Designing a minibinder for ClpS

The target is the ATP-dependent Clp protease adapter protein ClpS.

Target sequence: MGAAGRESEGAVVSEKKKQTKRPSMYKVLLHNDDYTTMDFVVMVLETIFQKSVEEATLIMLNVHEQGRGVAGIYPRDVAETKVIMVSDLARKNEYPLRCSFEKT

Starting binder sequence: SREDYIKFFKEALKKPLSFEEIKELIEMIYEIKEEMKKAFKDIEQSEEDKEFDRFLSEVFKKLLKRLLENFSFSQ

Predicted structure:
Amino acid sequence: MGAAGRESEGAVVSEKKKQTKRPSMYKVLLHNDDYTTMDFVVMVLETIFQKSVEEATLIMLNVHEQGRGVAGIYPRDVAETKVIMVSDLARKNEYPLRCSFEKT
Amino acid sequence: SREDYIKFFKEALKKPLSFEEIKELIEMIYEIKEEMKKAFKDIEQSEEDKEFDRFLSEVFKKLLKRLLENFSFSQ
């Protein structure tokens, strides 16, 4: 039970003695800044996070109001990939949008 | 009912709306659309349901337009 379990202390175990543990879930966060446009944030949420335009707008408003917002919740590998995709897309469009992930 | 929501949104759009009111109306539209997705996961939508979905999308577009026109977001 190799690589998947090294992400969570006590979660990766032989299945014979310990309960099977589901993968740890990570929330992916977008961070507010003064330069990234609202339209770009919504587009990121629609394309990378597959949100409807309505939900993407609500998340974007939450990022604006609270300083950060949850774009989605995923297993670690998917969360890491989402962060990379956001970073790459933002830099290609010359925006400083920051994206991070953390364990729920 | 659909008819109650149509009346409600039409009346809401007749007046100026604060930032918080626009946000609340968008939240309502999102929630209604999510409930419709659940209701129609295994069932084909009627023409009345499709028309209501289109109505909600048009209300959303108007709310988004007001949001972008009336509130500054970047400096």

All structures and binding effects here are model predictions, so experiments might show something different.

In the starting design, our first reference, binder Y30 rests on target E54, E55 and L58 and hydrogen-bonds to E55, while binder F60 lies against target V53, E54 and T57. Can I order Y30D with F60H without worrying about losing binding? No, predicted binding drops sharply. The model cannot place this candidate with confidence. Losing two large hydrophobic surfaces and putting an acid near two glutamates could each contribute.

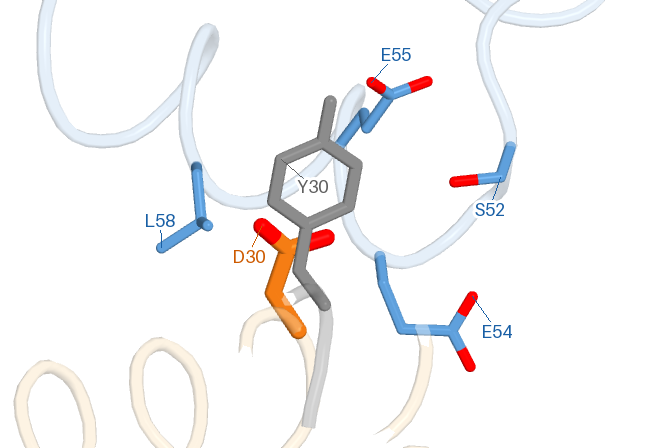
Y30D beside target S52, E54, E55 and L58, with the old side chain gray, the new one orange and target residues blue. Throughout, dashed lines are the polar contacts of just the one model drawn; the text counts only contacts that most of the models share.

Binder F60 covers target V53, E54 and T57, and binder Q75 only grazes target D34. Does F60Y with Q75Y do anything to binding? Yes, it is predicted to weaken it greatly. Y60 adds a hydrogen bond to T57, and Y75 settles among target residues including H31, N32, T36, V41, V63 and L97. These gains do not explain the loss, so a richer interface need not be a better one.

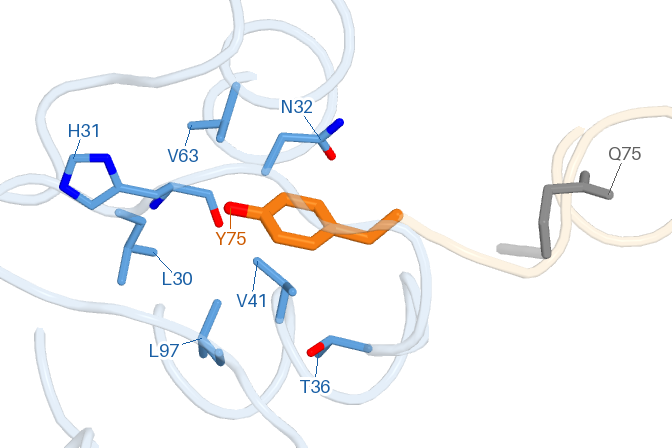
Q75Y near target H31, N32, T36, V41, V63 and L97, with the old binder overlaid on the new pose.

Binder L67, in the third helix, touches target L61. Would L67M hurt how this binder sticks to the target? Yes, it is predicted to hurt. M67 still meets L61, so the contacts offer no explanation. Perhaps branched leucine fits this hydrophobic spot better than methionine, whose flexible chain costs more to hold still.

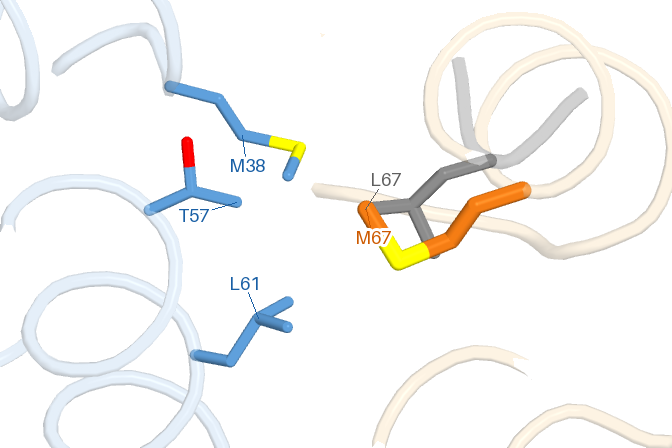
L67M with target M38, T57 and L61.

Binder Y30 sits on target E54, E55 and L58, and binder F73, in the C-terminal tail, touches target M38. With Y30M and F73W, does binding drop? Yes, the computed binding drops. W73 reaches a broad pocket that includes target N32, T36, V41, V63 and H64. However, M30 lets go of E55, and binder K33 loses its salt bridge to target E54. Losses along the second helix may outweigh the tail's gains, though neither substitution is tested alone.

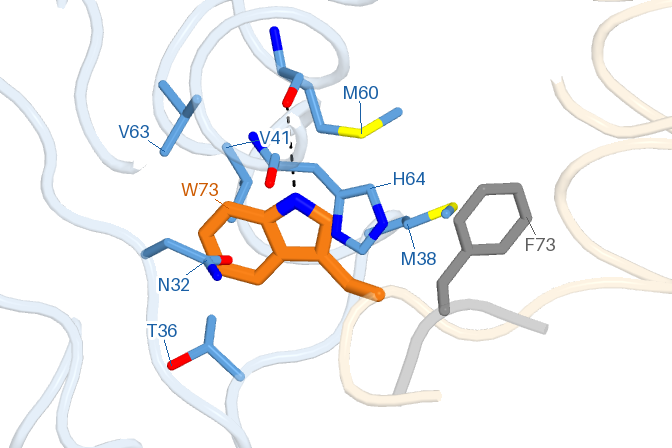
F73W among target N32, T36, M38, V41, M60, V63 and H64.

Binder L68 leans on target M38. Following L68F, how does the candidate compare with the reference? It is expected to bind worse. F68 touches the same methionine and finds no new partner, which suggests that the larger ring brings bulk with little to gain from it in this setting.

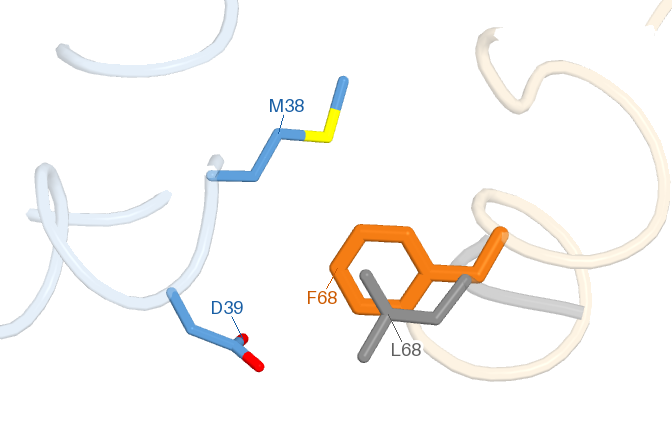
L68F beside target M38 and D39.

Binder K23, in the second helix, lies along target L61 and forms a salt bridge with target E65. Is K23Q safe to order? No, the model expects much weaker binding. Q23 keeps the L61 contact and hydrogen-bonds to E65, but it is uncharged. The likely lesson is that a neutral hydrogen bond cannot replace the charge pairing here.

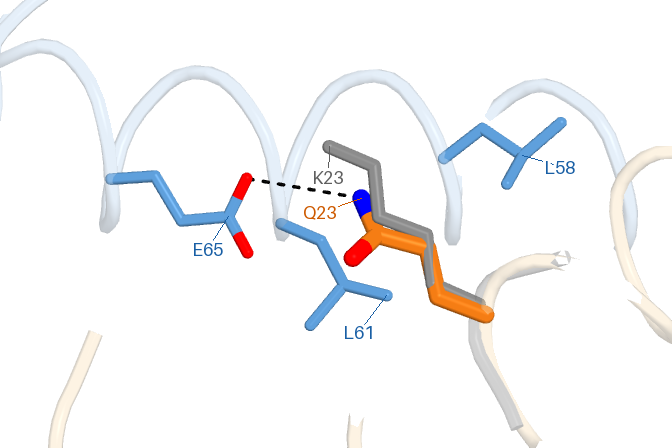
K23Q with target L58, L61 and E65.

In the binder's tail, S72 has no lasting contact with the target and S74 just brushes target D34. Does S72K with S74G change binding at all? Yes, it is predicted to strengthen it, and this candidate becomes the reference. K72 makes a backbone hydrogen bond with target H64, and G74 pairs backbone to backbone with target D33. Binder F73 gains target N32 and binder L68 gains target D39, although binder Y30 loses its hydrogen bond to target E55. Glycine's flexibility may let the tail lie closer, and lysine may suit the acidic surface, but the credit belongs to the pair.

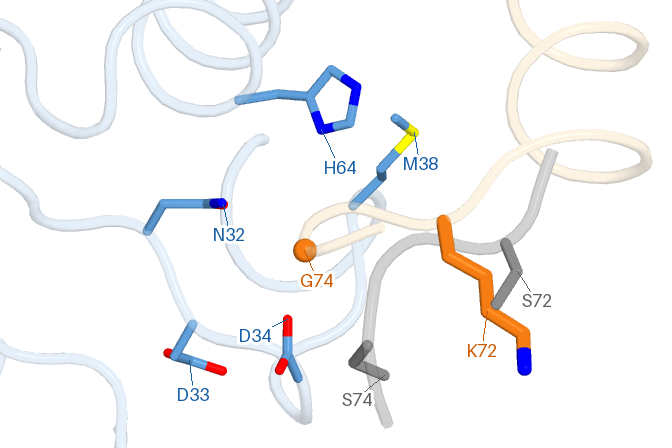
S72K and S74G near target N32, D33, D34, M38 and H64, with the old binder overlaid on the new pose.

Binder L64 lightly touches target V53 and T57, while binder F73 now fills the pocket lined by target N32, T36, M38, V41, M60, V63 and H64. Would L64I with F73Y hurt? Yes, modelled binding suffers. The pose shifts, I64 only skims T57, Y73 has no stable contact, and binder G74 loses its bond to target D33. The pocket may accommodate tyrosine's hydroxyl poorly, though L64I could also play a part.

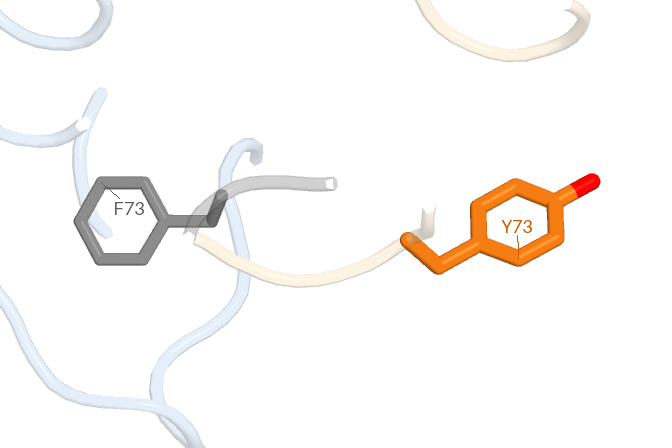
F73Y with the old binder overlaid on the new pose and no target residue near enough to draw.

Binder F60 spans target V53, E54 and T57. With F60L alone, does binding drop? Yes, it falls steeply in the prediction. L60 keeps V53 and E54 but no longer reaches T57. Being hydrophobic is apparently not enough, and the patch seems to need the reach and flat face of phenylalanine.

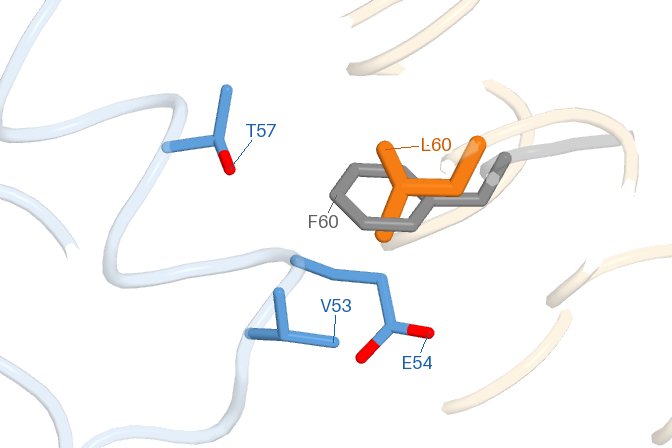
F60L against target V53, E54 and T57.

Binder F60 holds that same patch, and binder F73 occupies the pocket around target M38. Following F60L and F73Y together, how does the candidate compare with the reference? It is predicted to bind far worse. L60 again misses target T57, Y73 barely reaches M38, and the bond between binder G74 and target D33 disappears. F60L is already costly alone, so the share due to Y73 is unclear, but tyrosine has now left the pocket in both candidates that carry it.

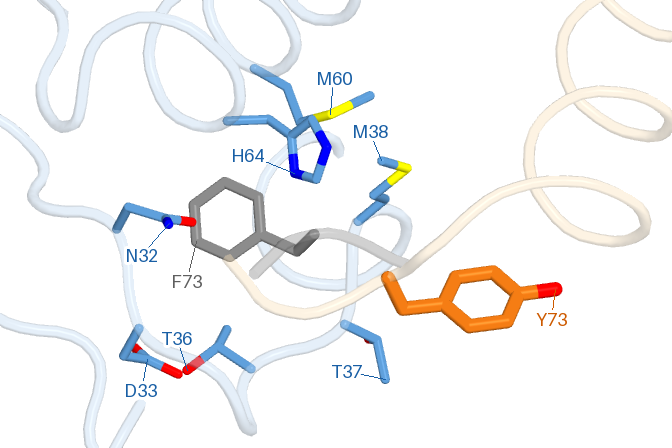
F73Y near target N32, D33, T36, T37, M38, M60 and H64.

Binder K23 touches target L61 and pairs with target E65, and binder S57 is at the fringe of target E54. Can I order K23M with S57F without losing binding? No, a large loss is likely. M23 lies against both L61 and E65 but has no salt bridge, and F57 adds packing on E54. S57F may contribute, but the result agrees with K23Q in pointing to the positive charge at position 23.

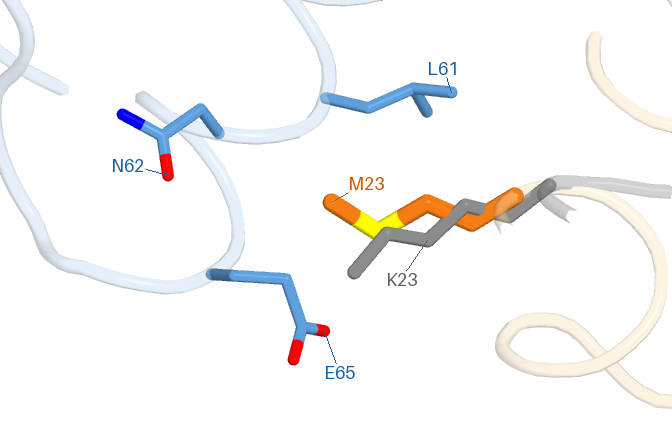
K23M with target L61, N62 and E65.

Binder I43, in a loop, and binder K61, in the third helix, make no persistent contact with the target. Does I43Q with K61R do anything to binding? Yes, predicted binding improves, and both substitutions enter the reference. Neither new residue engages the target, and binder F73 even loses its packing on target H64. The contacts leave this gain unexplained, though an effect on the binder's own fold is possible.

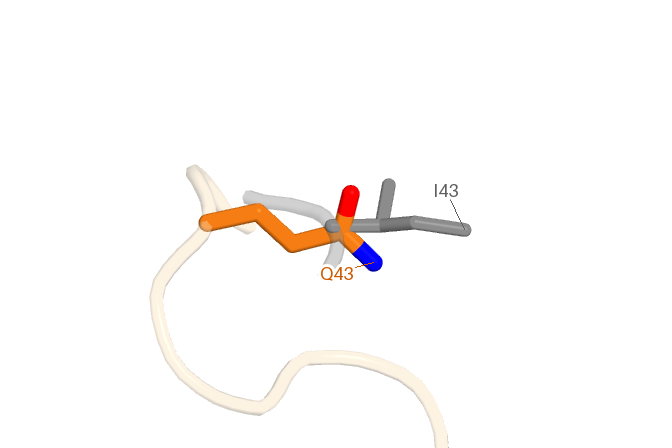
I43Q, with no target residue close enough to be shown.

Binder I26 rests on target L58, and binder Q75 grazes target D34 and H64. Would I26Y with Q75E hurt binding? Yes, it is predicted to hurt badly. Y26 trades L58 for target E54, T57 and L61, binder K33 loses its salt bridge to E54, and E75 only brushes H64. The large ring may disturb the fit between the helices, and an extra acid may be unwelcome near target D33 and D34.

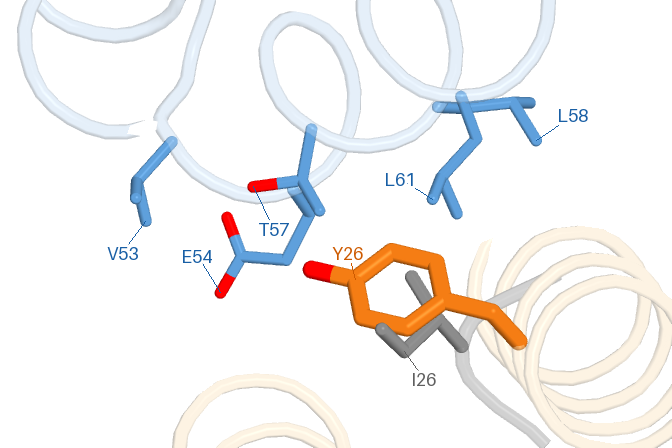
I26Y among target V53, E54, T57, L58 and L61.

Binder F19, early in the second helix, lies on target L61, H64 and E65. With F19Y, does binding drop? No, it climbs in the model, making this candidate the reference. Y19 keeps all three partners and adds a hydrogen bond to E65, while binder F73 regains its packing on H64. The hydroxyl probably helps because it finds a polar partner without displacing the ring.

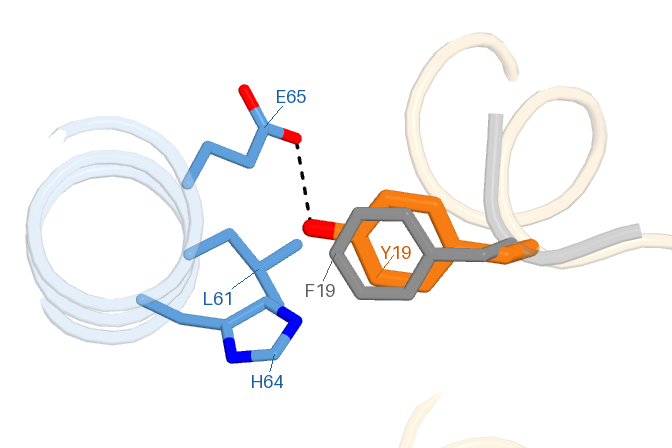
F19Y beside target L61, H64 and E65.

Binder Y30 covers target E54, E55 and L58, and binder K72 has a backbone hydrogen bond with target H64. Following Y30R and K72W, how does the candidate compare with the reference? Its computed binding is much worse. R30 keeps the same neighbors but forms no salt bridge with either glutamate. W72 packs against target M60 and H64, while the backbone bonds from binder positions 72 and 73 to H64 vanish. Either the lost tyrosine ring or the disturbed tail could be responsible.

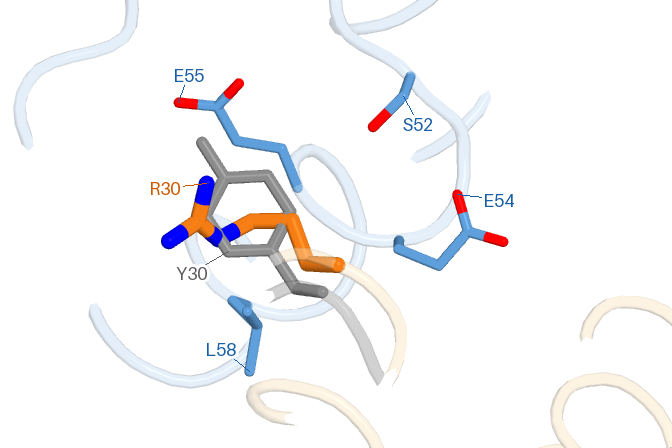
Y30R with target S52, E54, E55 and L58.

Binder Y19 touches target L61, H64 and E65, and binder L68 touches target M38 and D39. Can I order Y19I with L68F without worrying about binding? Yes, predicted binding holds about steady. I19 retains only L61, and F68 keeps both partners. Elsewhere, binder Y30 recovers its hydrogen bond to target E55 and binder L64 packs on target T57, which may compensate. So the Y19 hydrogen bond looks dispensable, and the cost of L68F may depend on its surroundings. The reference stays as it is.

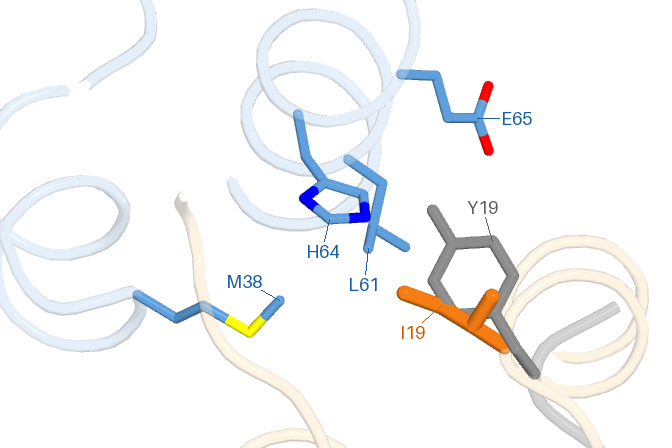
Y19I near target M38, L61, H64 and E65.

Binder E27 lies against target L58, and binder K72 bonds through the backbone with target H64. Does E27L with K72D do anything to binding? Yes, it is expected to weaken it. L27 simply keeps the L58 contact, whereas D72 scarcely meets H64, binder F73 loses target N32 and binder L68 loses target D39. Reversing the charge near an acidic part of the target may loosen the tail, although E27L cannot be ruled out.

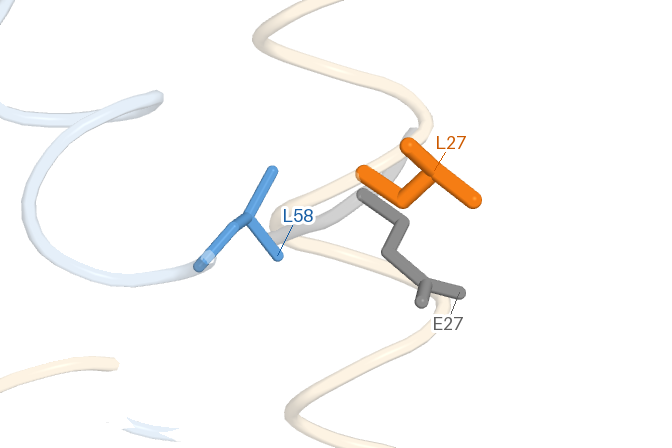
E27L beside target L58.

Binder F60 still sits on target V53, E54 and T57. Would F60Y on its own hurt? Yes, the predicted loss is large. Y60 hydrogen-bonds to T57 but no longer packs against it. The earlier candidate with Y60 kept that packing and also fared badly, so the hydroxyl itself may be a poor fit for this snug site.

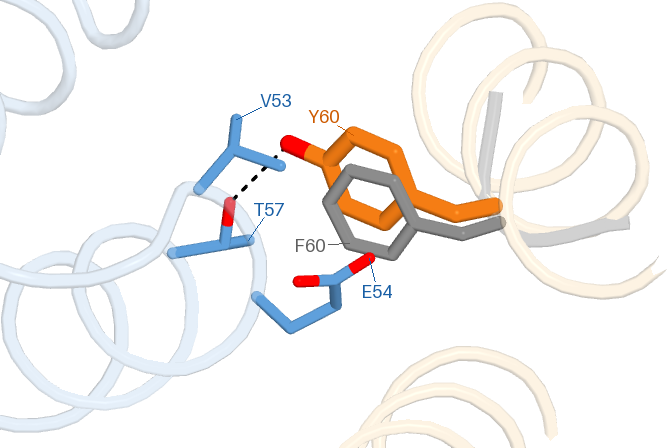
F60Y against target V53, E54 and T57.

The best design overall is the reference established by F19Y, which also carries I43Q, K61R, S72K and S74G. It is predicted to bind far better than the starting design, with a confidently modelled interface.

Final binder sequence: SREDYIKFFKEALKKPLSYEEIKELIEMIYEIKEEMKKAFKDQEQSEEDKEFDRFLSEVFRKLLKRLLENFKFGQ

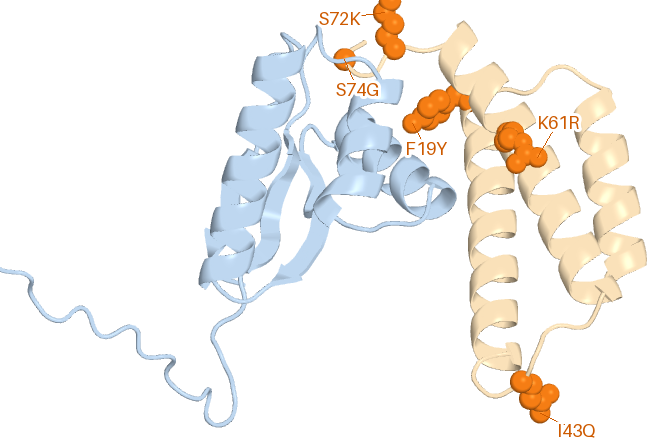
The whole final complex, with the target pale blue, the binder pale orange and side chains that differ from the start as orange spheres.

The predictions favor a binder that covers the target helix from V53 to E65 with close-fitting hydrophobic groups and meets its glutamates with positive charges. The clearest preferences are phenylalanine at binder position 60, over target V53, E54 and T57, and lysine at 23, paired with target E65. Leucine is preferred to methionine at 67, and tyrosine to phenylalanine at 19, although isoleucine is tolerated there alongside F68. Paired substitutions give less certain support for keeping binder I26 and Y30 on target L58, and binder K33 on target E54.

In the binder's tail, the predictions favor L68 on target M38, F73 in the neighboring pocket, and K72 and G74 on either side, with backbone bonds to target H64 and D33. They argue against tyrosine or leucine at 60, a neutral residue at 23 and, more tentatively, tyrosine at 73 or new acidic residues in the tail. Bulkier side chains that merely add contacts bring no predicted gain in these candidates.